# An antibody Fv against a BON domain-containing protein

An aspartate in a loop just beyond a helix is the most distinctive residue of this site on a BON domain-containing protein from Nocardioidaceae. It offers a binder both a carboxylate and an accessible backbone, amid a surface that mixes leucines with other acidic side chains.

Target sequence: MNEQLARDLERDIASDPRTNELGIRLQVRGERLVVSGEVASEERRATVLEVVREHDTGLEIVDHIMLSAEPGPGGPDHEQIDPPQRS

Starting antibody: VH: QVQLVQSGAEVKKPGASVKVSCKASGYTPTYLATHWVRQAPGQGLEWMGRIAADVSVAKYAPRLQDRVTMTRDTSTSTVYMELSSLRSEDTAVYYCARGDRGFPLGYWGQGTTVTVSS VL: DVVMTQSPLSLPVTLGQPASISCKSSQSLVTDLGKILLHWFQQRPGQSPRRLIYKASNRDSGVPDRFSGSGSGTDFTLKISRVEAEDVGVYYCMQSEQIPYTFGQGTRLEIK

Predicted structure:
């Protein structure tokens, strides 16, 4: 059930031109929708999170997206983050 | 084309409960939350809450959270909204709605009239 | 709660003339990503509401291009460039920046 939701959402996000070049993975964990993958910039990270938010799941979005162009950030960000963090 | 189909009109006495159903009748993404909005006669719209698509996770308007419960039957893709301890002020048309194009309330059900009178 | 205030509440308009509806929020509706969580709905007599505009300025599918939305921050406007008979109804703005989602009081558009 939760895996089916995640796979259906991944399919629709992959069809969005803003994110169709990115390997985005989604996992439902309780009340949270965990978004993971690697992107080249903060702008691309923000775009992915906005596209996910636009699909109105009713779940809290957790940002586990890594920046491939930056020195190794810490482990996954497990905190609940509906809007992306901005510098 | 997606249609949200709601259960029929209800007449209730004060103190009773009402349970309204909402079901999609066409293709709809499985991940969409369902929202409930009500409209008292001659009045504006009041958002009541939402329930997530595939889990029983709901968020309610604080004003109603003690009396409203939203549930989902995943086997039939039906969402229910139950409002308890009914008062005359709860007389309204109750709508379900789902998101579309990056936002909630893109598709609306036909509405269910609930009348609370002695 | 975010309070949404519409003006005017009653808007009589001559067919073919423009109409403008204001919506003001008690708090900014702009997300950290610069997106605007303000939406417009139309409710024709006896019908369910219909979303016209999402995220301040984006027309929904099937909405005539005589409808346009603009604004940012706390001040928003819905414009109808040339009112037609089918535009009669009540128009609502709604914010979705924070729970509970809240609507303006509604603007009743009528043909003179």
């Amino acid at each position: 059930m939760n895996e089916q939701l995640a796979r259906d959402l991944e399919r629709d996000i992959a069809s969005d031109p803003r994110t169709n070049e990115l390997g985005i993975r989604l996992q439902v964990r309780g009340e949270r929708l965990v978004v993971s993958g690697e992107v080249a910039s903060e702008e691309r990270r923000a775009t992915v999170l906005e596209v996910v938010r636009e699909h109105d799941t009713g779940l809290e979005i957790v940002d586990h997206i890594m920046l491939s162009a930056e020195p190794g950030p810490g482990g996954p960000d497990h905190e609940q983050i509906d809007p992306p963090q901005r510098s | 084309q997606v249609q949200l189909v709601q259960s029929g009109a209800e007449v209730k006495k004060p103190g009773a409960s009402v349970k309204v159903s909402c079901k999609a009748s066409g293709y709809t993404p499985t991940y969409l939350a369902t929202h409930w909005v009500r409209q008292a006669p001659g009045q504006g719209l009041e958002w009541m809450g939402r329930i997530a698509a595939d889990v029983s996770v709901a968020k309610y308007a604080p004003r109603l959270q003690d009396r409203v419960t939203m549930t989902r039957d995943t086997s039939t893709s039906t969402v229910y909204m139950e409002l308890s301890s009914l008062r005359s002020e709860d007389t309204a048309v109750y709508y379900c709605a789902r998101g579309d194009r990056g936002f909630p309330l893109g598709y609306w059900g036909q509405g269910t009239t609930v009348t609370v009178s002695s | 709660d975010v309070v949404m205030t519409q003006s005017p509440l009653s808007l009589p308009v001559t067919l073919g003339q423009p109409a403008s509806i204001s919506c003001k929020s008690s708090q900014s509706l702009v997300t950290d990503l610069g997106k605007i969580l303000l939406h417009w709905f139309q409710q024709r007599p006896g019908q369910s509401p219909r979303r016209l505009i999402y995220k301040a300025s984006n027309r929904d599918s099937g909405v005539p291009d005589r409808f346009s939305g603009s604004g940012s921050g706390t001040d928003f406007t819905l414009k109808i460039s040339r009112v037609e008979a089918e535009d009669v109804g009540v128009y609502y703005c709604m914010q979705s920046e924070q729970i509970p989602y809240t609507f303006g009081q509604g603007t009743r558009l009528e043909i003179k």

Every structure and outcome here reflects how a computational model sees the interface, and none was measured in a laboratory. Antibody residues carry H: for the heavy chain or L: for the light chain and are numbered sequentially along each chain. Target residues have no prefix. Each design is made from, and compared with, the best one so far, called the parent.

The aspartate is Asp56. In the starting complex it forms a hydrogen bond with H:His35, and its backbone pairs with that of H:Ala33. CDR-H1 also reaches the helix bearing Leu5, Asp8, Leu9 and Asp12. CDR-H2 meets Met1, Glu31, Gly58 and Leu59, while the light chain lies along Ala46, Glu50 and Glu54.

## The heavy chain around the Asp56 loop

The first design changes H:tyrosine 31 to proline, and predicted affinity decreases. In the parent, this CDR-H1 tyrosine lies against Leu5, Asp8, Leu9, Asp12, His55 and Thr57 and is hydrogen-bonded to Asp12. Proline has neither its reach nor its hydroxyl. The mutant cannot be placed reliably on the target, so blaming those losses is an inference.

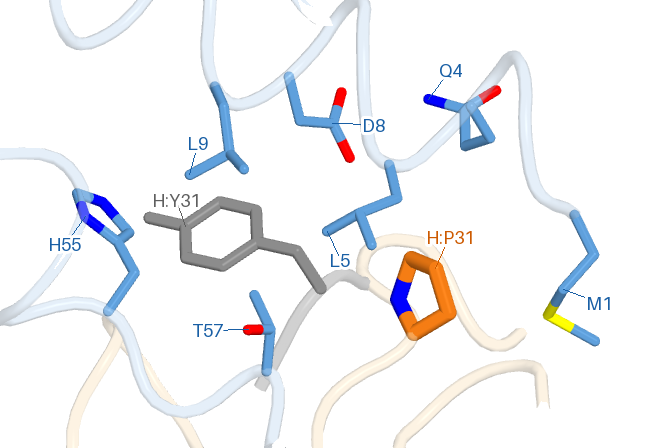
H:tyrosine 31 (gray) to proline (orange), with target residues in blue, including Leu5, Asp8, Leu9, His55 and Thr57. Here and below, any dashes link polar atoms that lie close in one sampled model; the description keeps to bonds found in a majority of the models.

Mutating H:histidine 35 to arginine also lowers predicted affinity. The histidine bonds to Asp56, and a positive charge might seem a natural partner for that carboxylate. Arginine is much longer, however, and may not fit where the compact ring does. The model settles on no dependable arrangement for it.

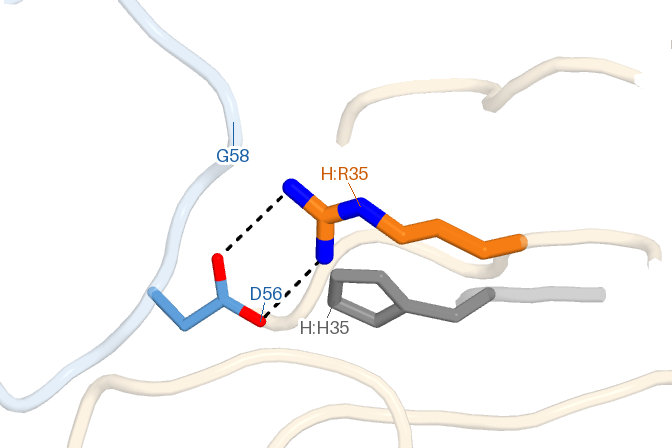
H:histidine 35 to arginine, shown with Asp56 and Gly58 of the target.

With H:arginine 50 to lysine, in CDR-H2, predicted affinity decreases. The arginine rests on Gly58, whereas the position of the lysine is uncertain. Since the charge is preserved, the difference may lie in length or shape: a flat guanidinium group can cover the backbone that a glycine leaves exposed.

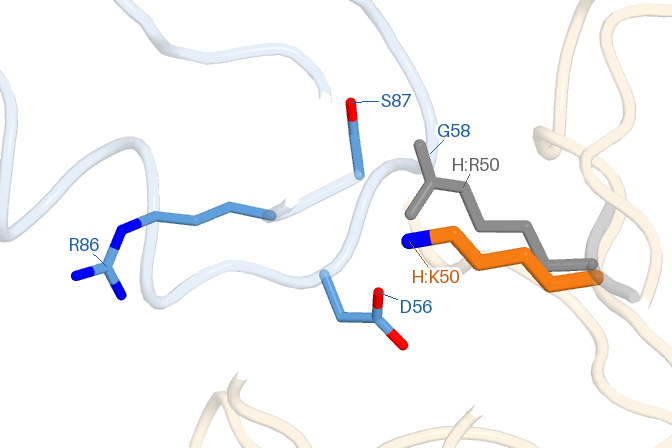
H:arginine 50 to lysine, near target residues Asp56, Gly58, Arg86 and Ser87.

Changing H:alanine 53 to proline reduces predicted affinity. The alanine only grazes Leu5 and Thr57, and the mutant complex is too uncertain to read. Proline removes a backbone NH and restricts the loop, either of which could disturb how CDR-H2 lies against the target.

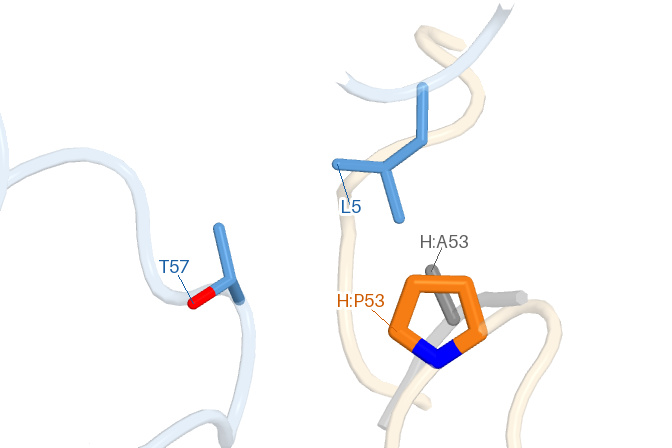
H:alanine 53 to proline, beside the target's Leu5 and Thr57.

## The helical face

In CDR-H3, H:phenylalanine 103 to tyrosine leaves predicted affinity about the same. The phenylalanine makes marginal contact with Glu54, and the tyrosine packs against it more fully. That added contact brings no evident benefit, and the parent keeps its phenylalanine.

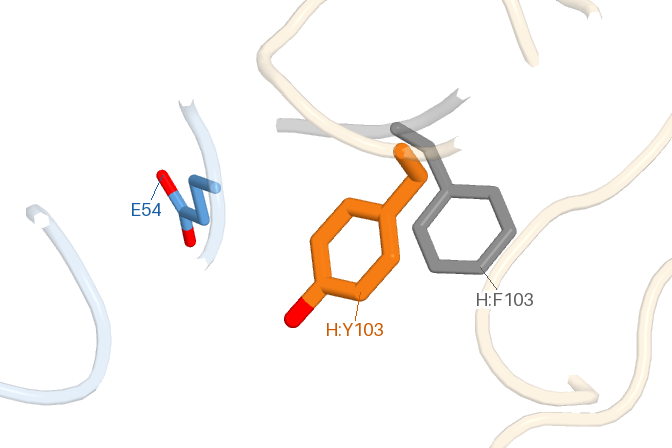
H:phenylalanine 103 to tyrosine, with the target's Glu54.

The mutation of H:tyrosine 31 to valine brings a decrease in predicted affinity. Valine is hydrophobic and could in principle suit Leu5 and Leu9, but it is probably too short to span the patch the tyrosine covers, and its side chain cannot bond to Asp12. No trustworthy structure is available to confirm this.

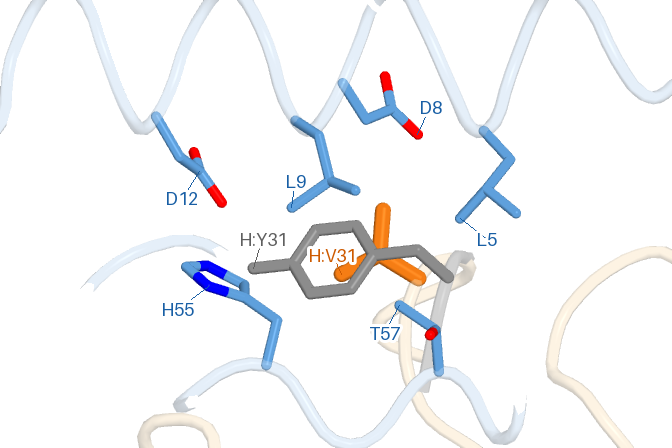
H:tyrosine 31 to valine, among target residues Leu5, Asp8, Leu9, Asp12, His55 and Thr57.

When the mutation is H:arginine 101 to asparagine, predicted affinity falls. This CDR-H3 arginine merely brushes Glu54 in the parent, and the mutant is not confidently placed, so direct contacts explain little. Losing a positive charge opposite so acidic a surface is a plausible cause.

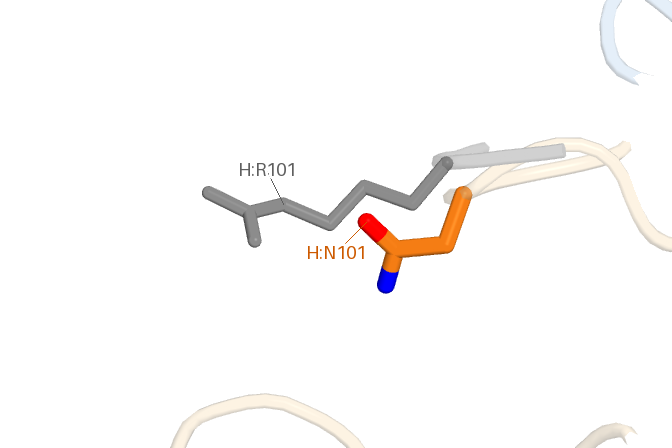
H:arginine 101 to asparagine, with no target residue close enough to be drawn.

The next design takes H:leucine 32 to tyrosine, and its predicted affinity is lower. The leucine sits at the fringe of His55 and Asp56. A bulkier ring might displace its CDR-H1 neighbours, H:Tyr31 and H:Ala33, although the model gives no firm picture of the result.

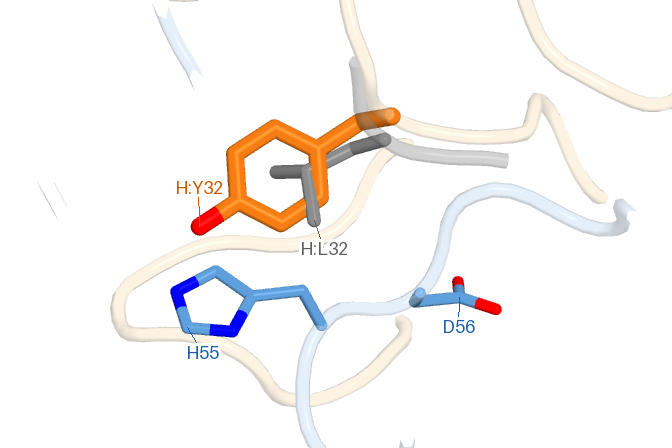
H:leucine 32 to tyrosine, next to His55 and Asp56 of the target.

In CDR-L1, L:leucine 33 to lysine decreases predicted affinity. The leucine makes a nonpolar contact with Ala46, and where the lysine would lie is unresolved. A charged side chain is probably a poor partner for the alanine's methyl group, which suggests that even an acidic target does not welcome positive charge everywhere.

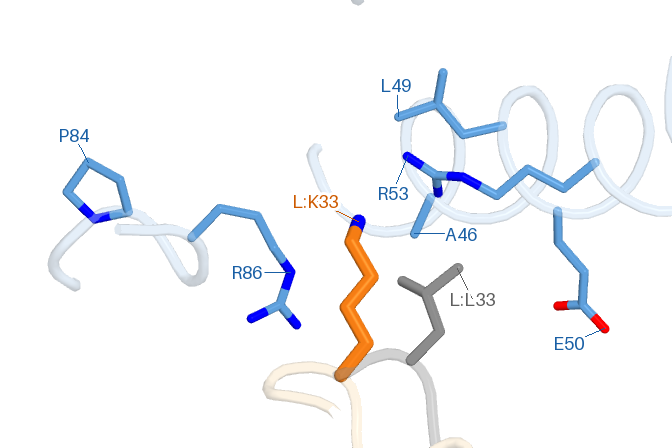
L:leucine 33 to lysine, with target residues including Ala46, Leu49, Glu50 and Arg53.

## CDR-H2, Glu31 and the amino terminus

Mutating H:valine 57 to leucine lowers predicted affinity. The valine sits against Glu31, while the leucine design has no well-defined binding geometry. The contacts do not say why so conservative a change matters, though a short, beta-branched residue may suit the loop better.

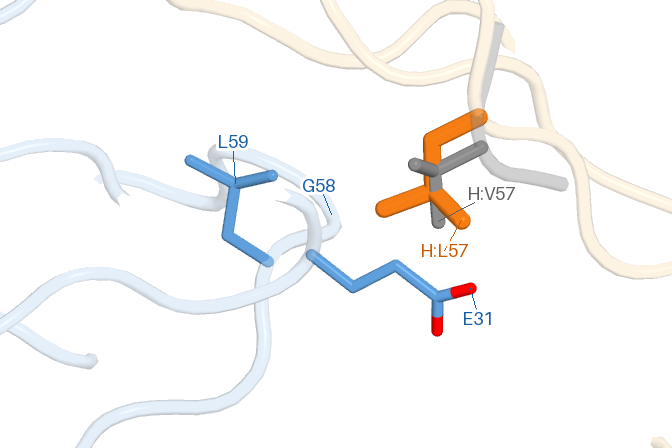
H:valine 57 to leucine, shown with the target's Glu31, Gly58 and Leu59.

With H:aspartate 54 to asparagine, predicted affinity increases. The aspartate simply leans on Met1. The asparagine keeps that contact, reaches Leu5, and forms hydrogen bonds with Asn2 and the backbone of Met1. Elsewhere, H:Arg101 now meets Asp12 in a salt bridge.

An amide can donate hydrogen bonds where a carboxylate only accepts them, and it brings no negative charge to an acidic target. Both properties probably help. This design becomes the parent.

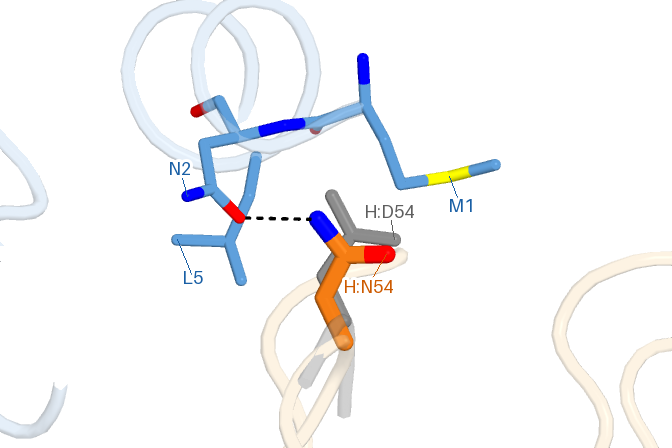
H:aspartate 54 to asparagine, beside Met1, Asn2 and Leu5 of the target.

## The patch around Asp12, His55 and Asp56

On this new parent, H:tyrosine 31 to serine causes a large decrease in predicted affinity. Serine retains a hydroxyl but holds it close to the backbone, probably too far from Asp12, and has no ring to cover Leu5 and Leu9. The model finds no convincing way to seat the mutant.

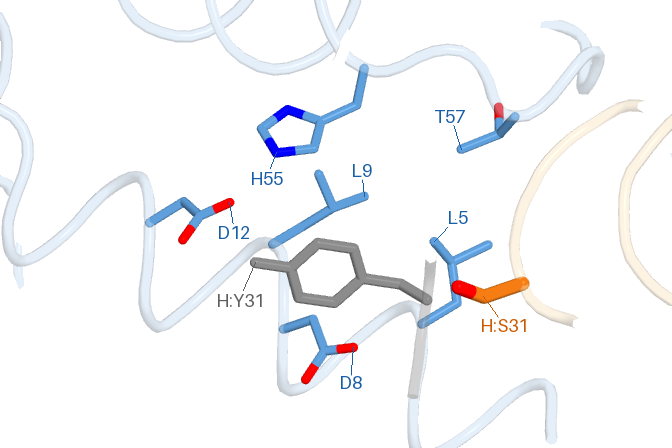
H:tyrosine 31 to serine, with target residues Leu5, Asp8, Leu9, Asp12, His55 and Thr57.

Changing H:tyrosine 31 to asparagine likewise lowers predicted affinity sharply. The resulting complex is poorly defined. Although an amide can donate a hydrogen bond, it offers the target's leucines little nonpolar surface, so polarity alone seems unable to replace the tyrosine.

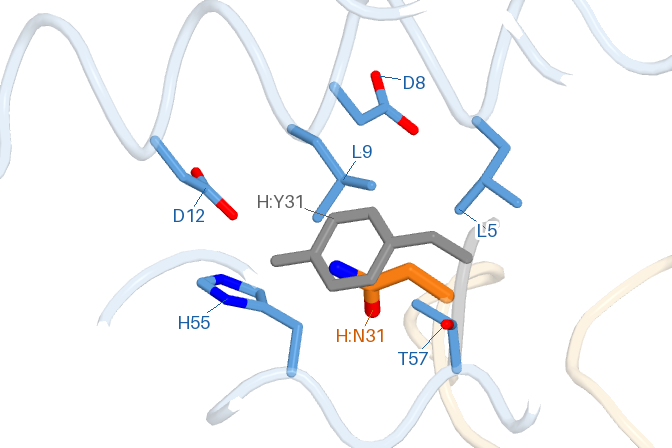
H:tyrosine 31 to asparagine, amid the target's Leu5, Asp8, Leu9, Asp12, His55 and Thr57.

In CDR-H3, the mutation of H:proline 104 to lysine increases predicted affinity greatly. The proline hardly reaches Asp56, whereas the lysine packs against it. His55 also gains hydrogen bonds with H:Tyr31 and with the backbone of H:Arg101.

The lysine forms no salt bridge in this model, but its charge probably complements the nearby carboxylate. Removing proline may also let the loop settle closer to the target, and this design cannot separate the two effects. H:Lys104 is carried forward alongside H:Asn54.

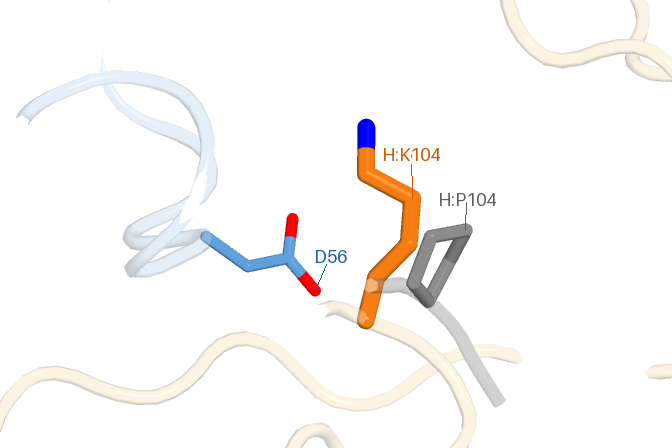
H:proline 104 to lysine, with the target's Asp56.

The next design changes H:tyrosine 31 to phenylalanine, and predicted affinity drops steeply. The ring still lies against Leu5, Asp8, Leu9, Asp12, His55 and Thr57, but the hydrogen bonds to Asp12 and His55 are gone. The backbone bond from H:Arg101 to His55 is lost too, and a new salt bridge between H:Lys104 and Asp56 does not compensate.

Because the two side chains differ only by a hydroxyl, this comparison isolates that group. A ring that covers polar target atoms apparently needs to offer them a hydrogen bond in place of the water it displaces.

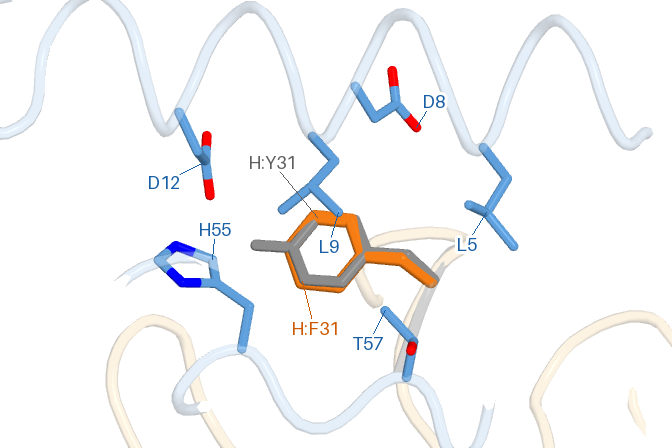
H:tyrosine 31 to phenylalanine, shown with target residues Leu5, Asp8, Leu9, Asp12, His55 and Thr57.

## The Gly30 loop and the amino-terminal helix

Mutating H:valine 55 to glycine raises predicted affinity. The valine only skims Gly30 and Leu59, and the glycine has no persistent contact at all. Its neighbours change instead: H:Ser56 gains a hydrogen bond to the backbone of Gly30 and packs against Glu31, while H:Asn54 settles on Met1 and leaves Leu5.

Glycine permits backbone angles that valine disfavours, so the gain probably comes from a better-fitting CDR-H2 turn. The design becomes the parent.

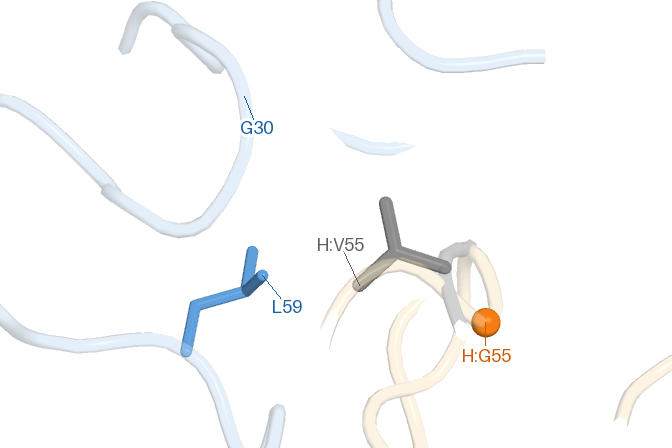
H:valine 55 to glycine, near Gly30 and Leu59 of the target.

With H:tyrosine 31 to methionine, predicted affinity decreases by a wide margin. The methionine contacts Met1, abandoning the tyrosine's whole patch and its bond to Asp12. Packing is also lost between L:Leu33 and Glu50 and between L:Lys55 and Glu54, although H:Lys104 gains a salt bridge to Asp56. A flexible hydrophobic chain appears no substitute for a rigid ring with a polar tip.

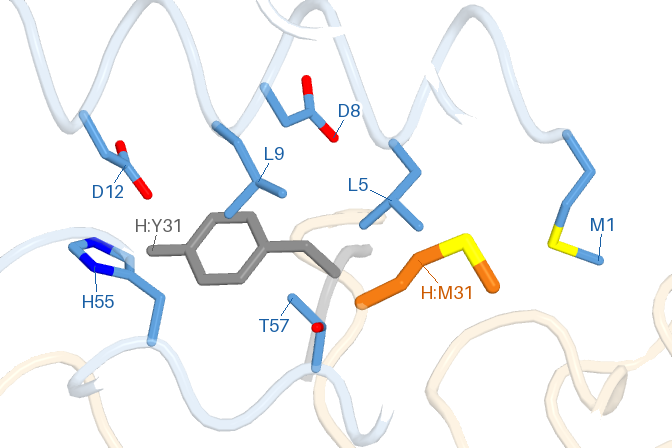
H:tyrosine 31 to methionine, with target residues including Met1, Leu5, Leu9, Asp12 and His55.

## The interface as a whole

The best design combines H:aspartate 54 to asparagine, H:valine 55 to glycine and H:proline 104 to lysine. Its predicted affinity is far higher than that of the starting antibody, and its interface is modelled with confidence.

Final antibody: VH: QVQLVQSGAEVKKPGASVKVSCKASGYTPTYLATHWVRQAPGQGLEWMGRIAANGSVAKYAPRLQDRVTMTRDTSTSTVYMELSSLRSEDTAVYYCARGDRGFKLGYWGQGTTVTVSS VL: DVVMTQSPLSLPVTLGQPASISCKSSQSLVTDLGKILLHWFQQRPGQSPRRLIYKASNRDSGVPDRFSGSGSGTDFTLKISRVEAEDVGVYYCMQSEQIPYTFGQGTRLEIK

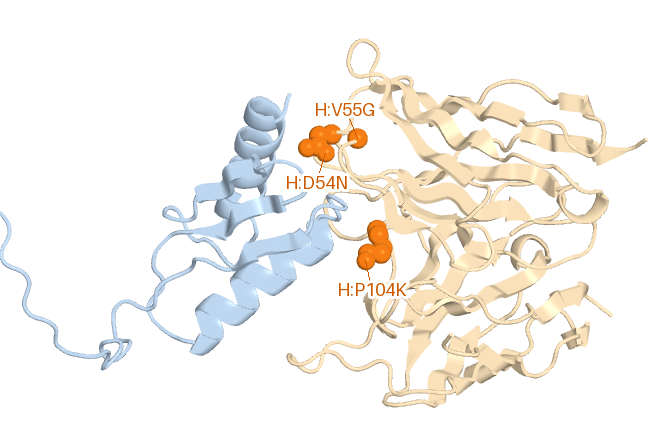
The whole final complex, with the target in pale blue, the antibody in pale orange and the side chains that differ from the start as orange spheres.

The predictions favour an interface anchored by H:Tyr31, with its ring against Leu5 and Leu9 and its hydroxyl bonded to Asp12. No replacement tried supplies both features, and each lowers predicted affinity. Around Asp56, they favour a compact hydrogen-bonding partner, H:His35, and a long, positive one, H:Lys104. Backbone hydrogen bonds hold the same loop, joining H:Arg101 to His55, H:Ala33 to Asp56 and H:Ala53 to Thr57, while the H:Arg101 side chain pairs with Asp12.

In CDR-H2, the preferred pattern is H:Arg50 over Gly58, the neutral amide of H:Asn54 near the amino terminus, a flexible H:Gly55 and a small, branched H:Val57. On the light chain, nonpolar L:Leu33 suits Ala46, and L:Lys55 forms a salt bridge with Glu54, though no mutation tests it.

The predictions argue against proline in place of H:Ala53, against larger residues in place of H:Leu32, H:His35 or H:Val57, and against positive charge added without regard to fit. They favour charge and hydrogen-bond donors placed where a particular carboxylate or backbone group of the target can meet them.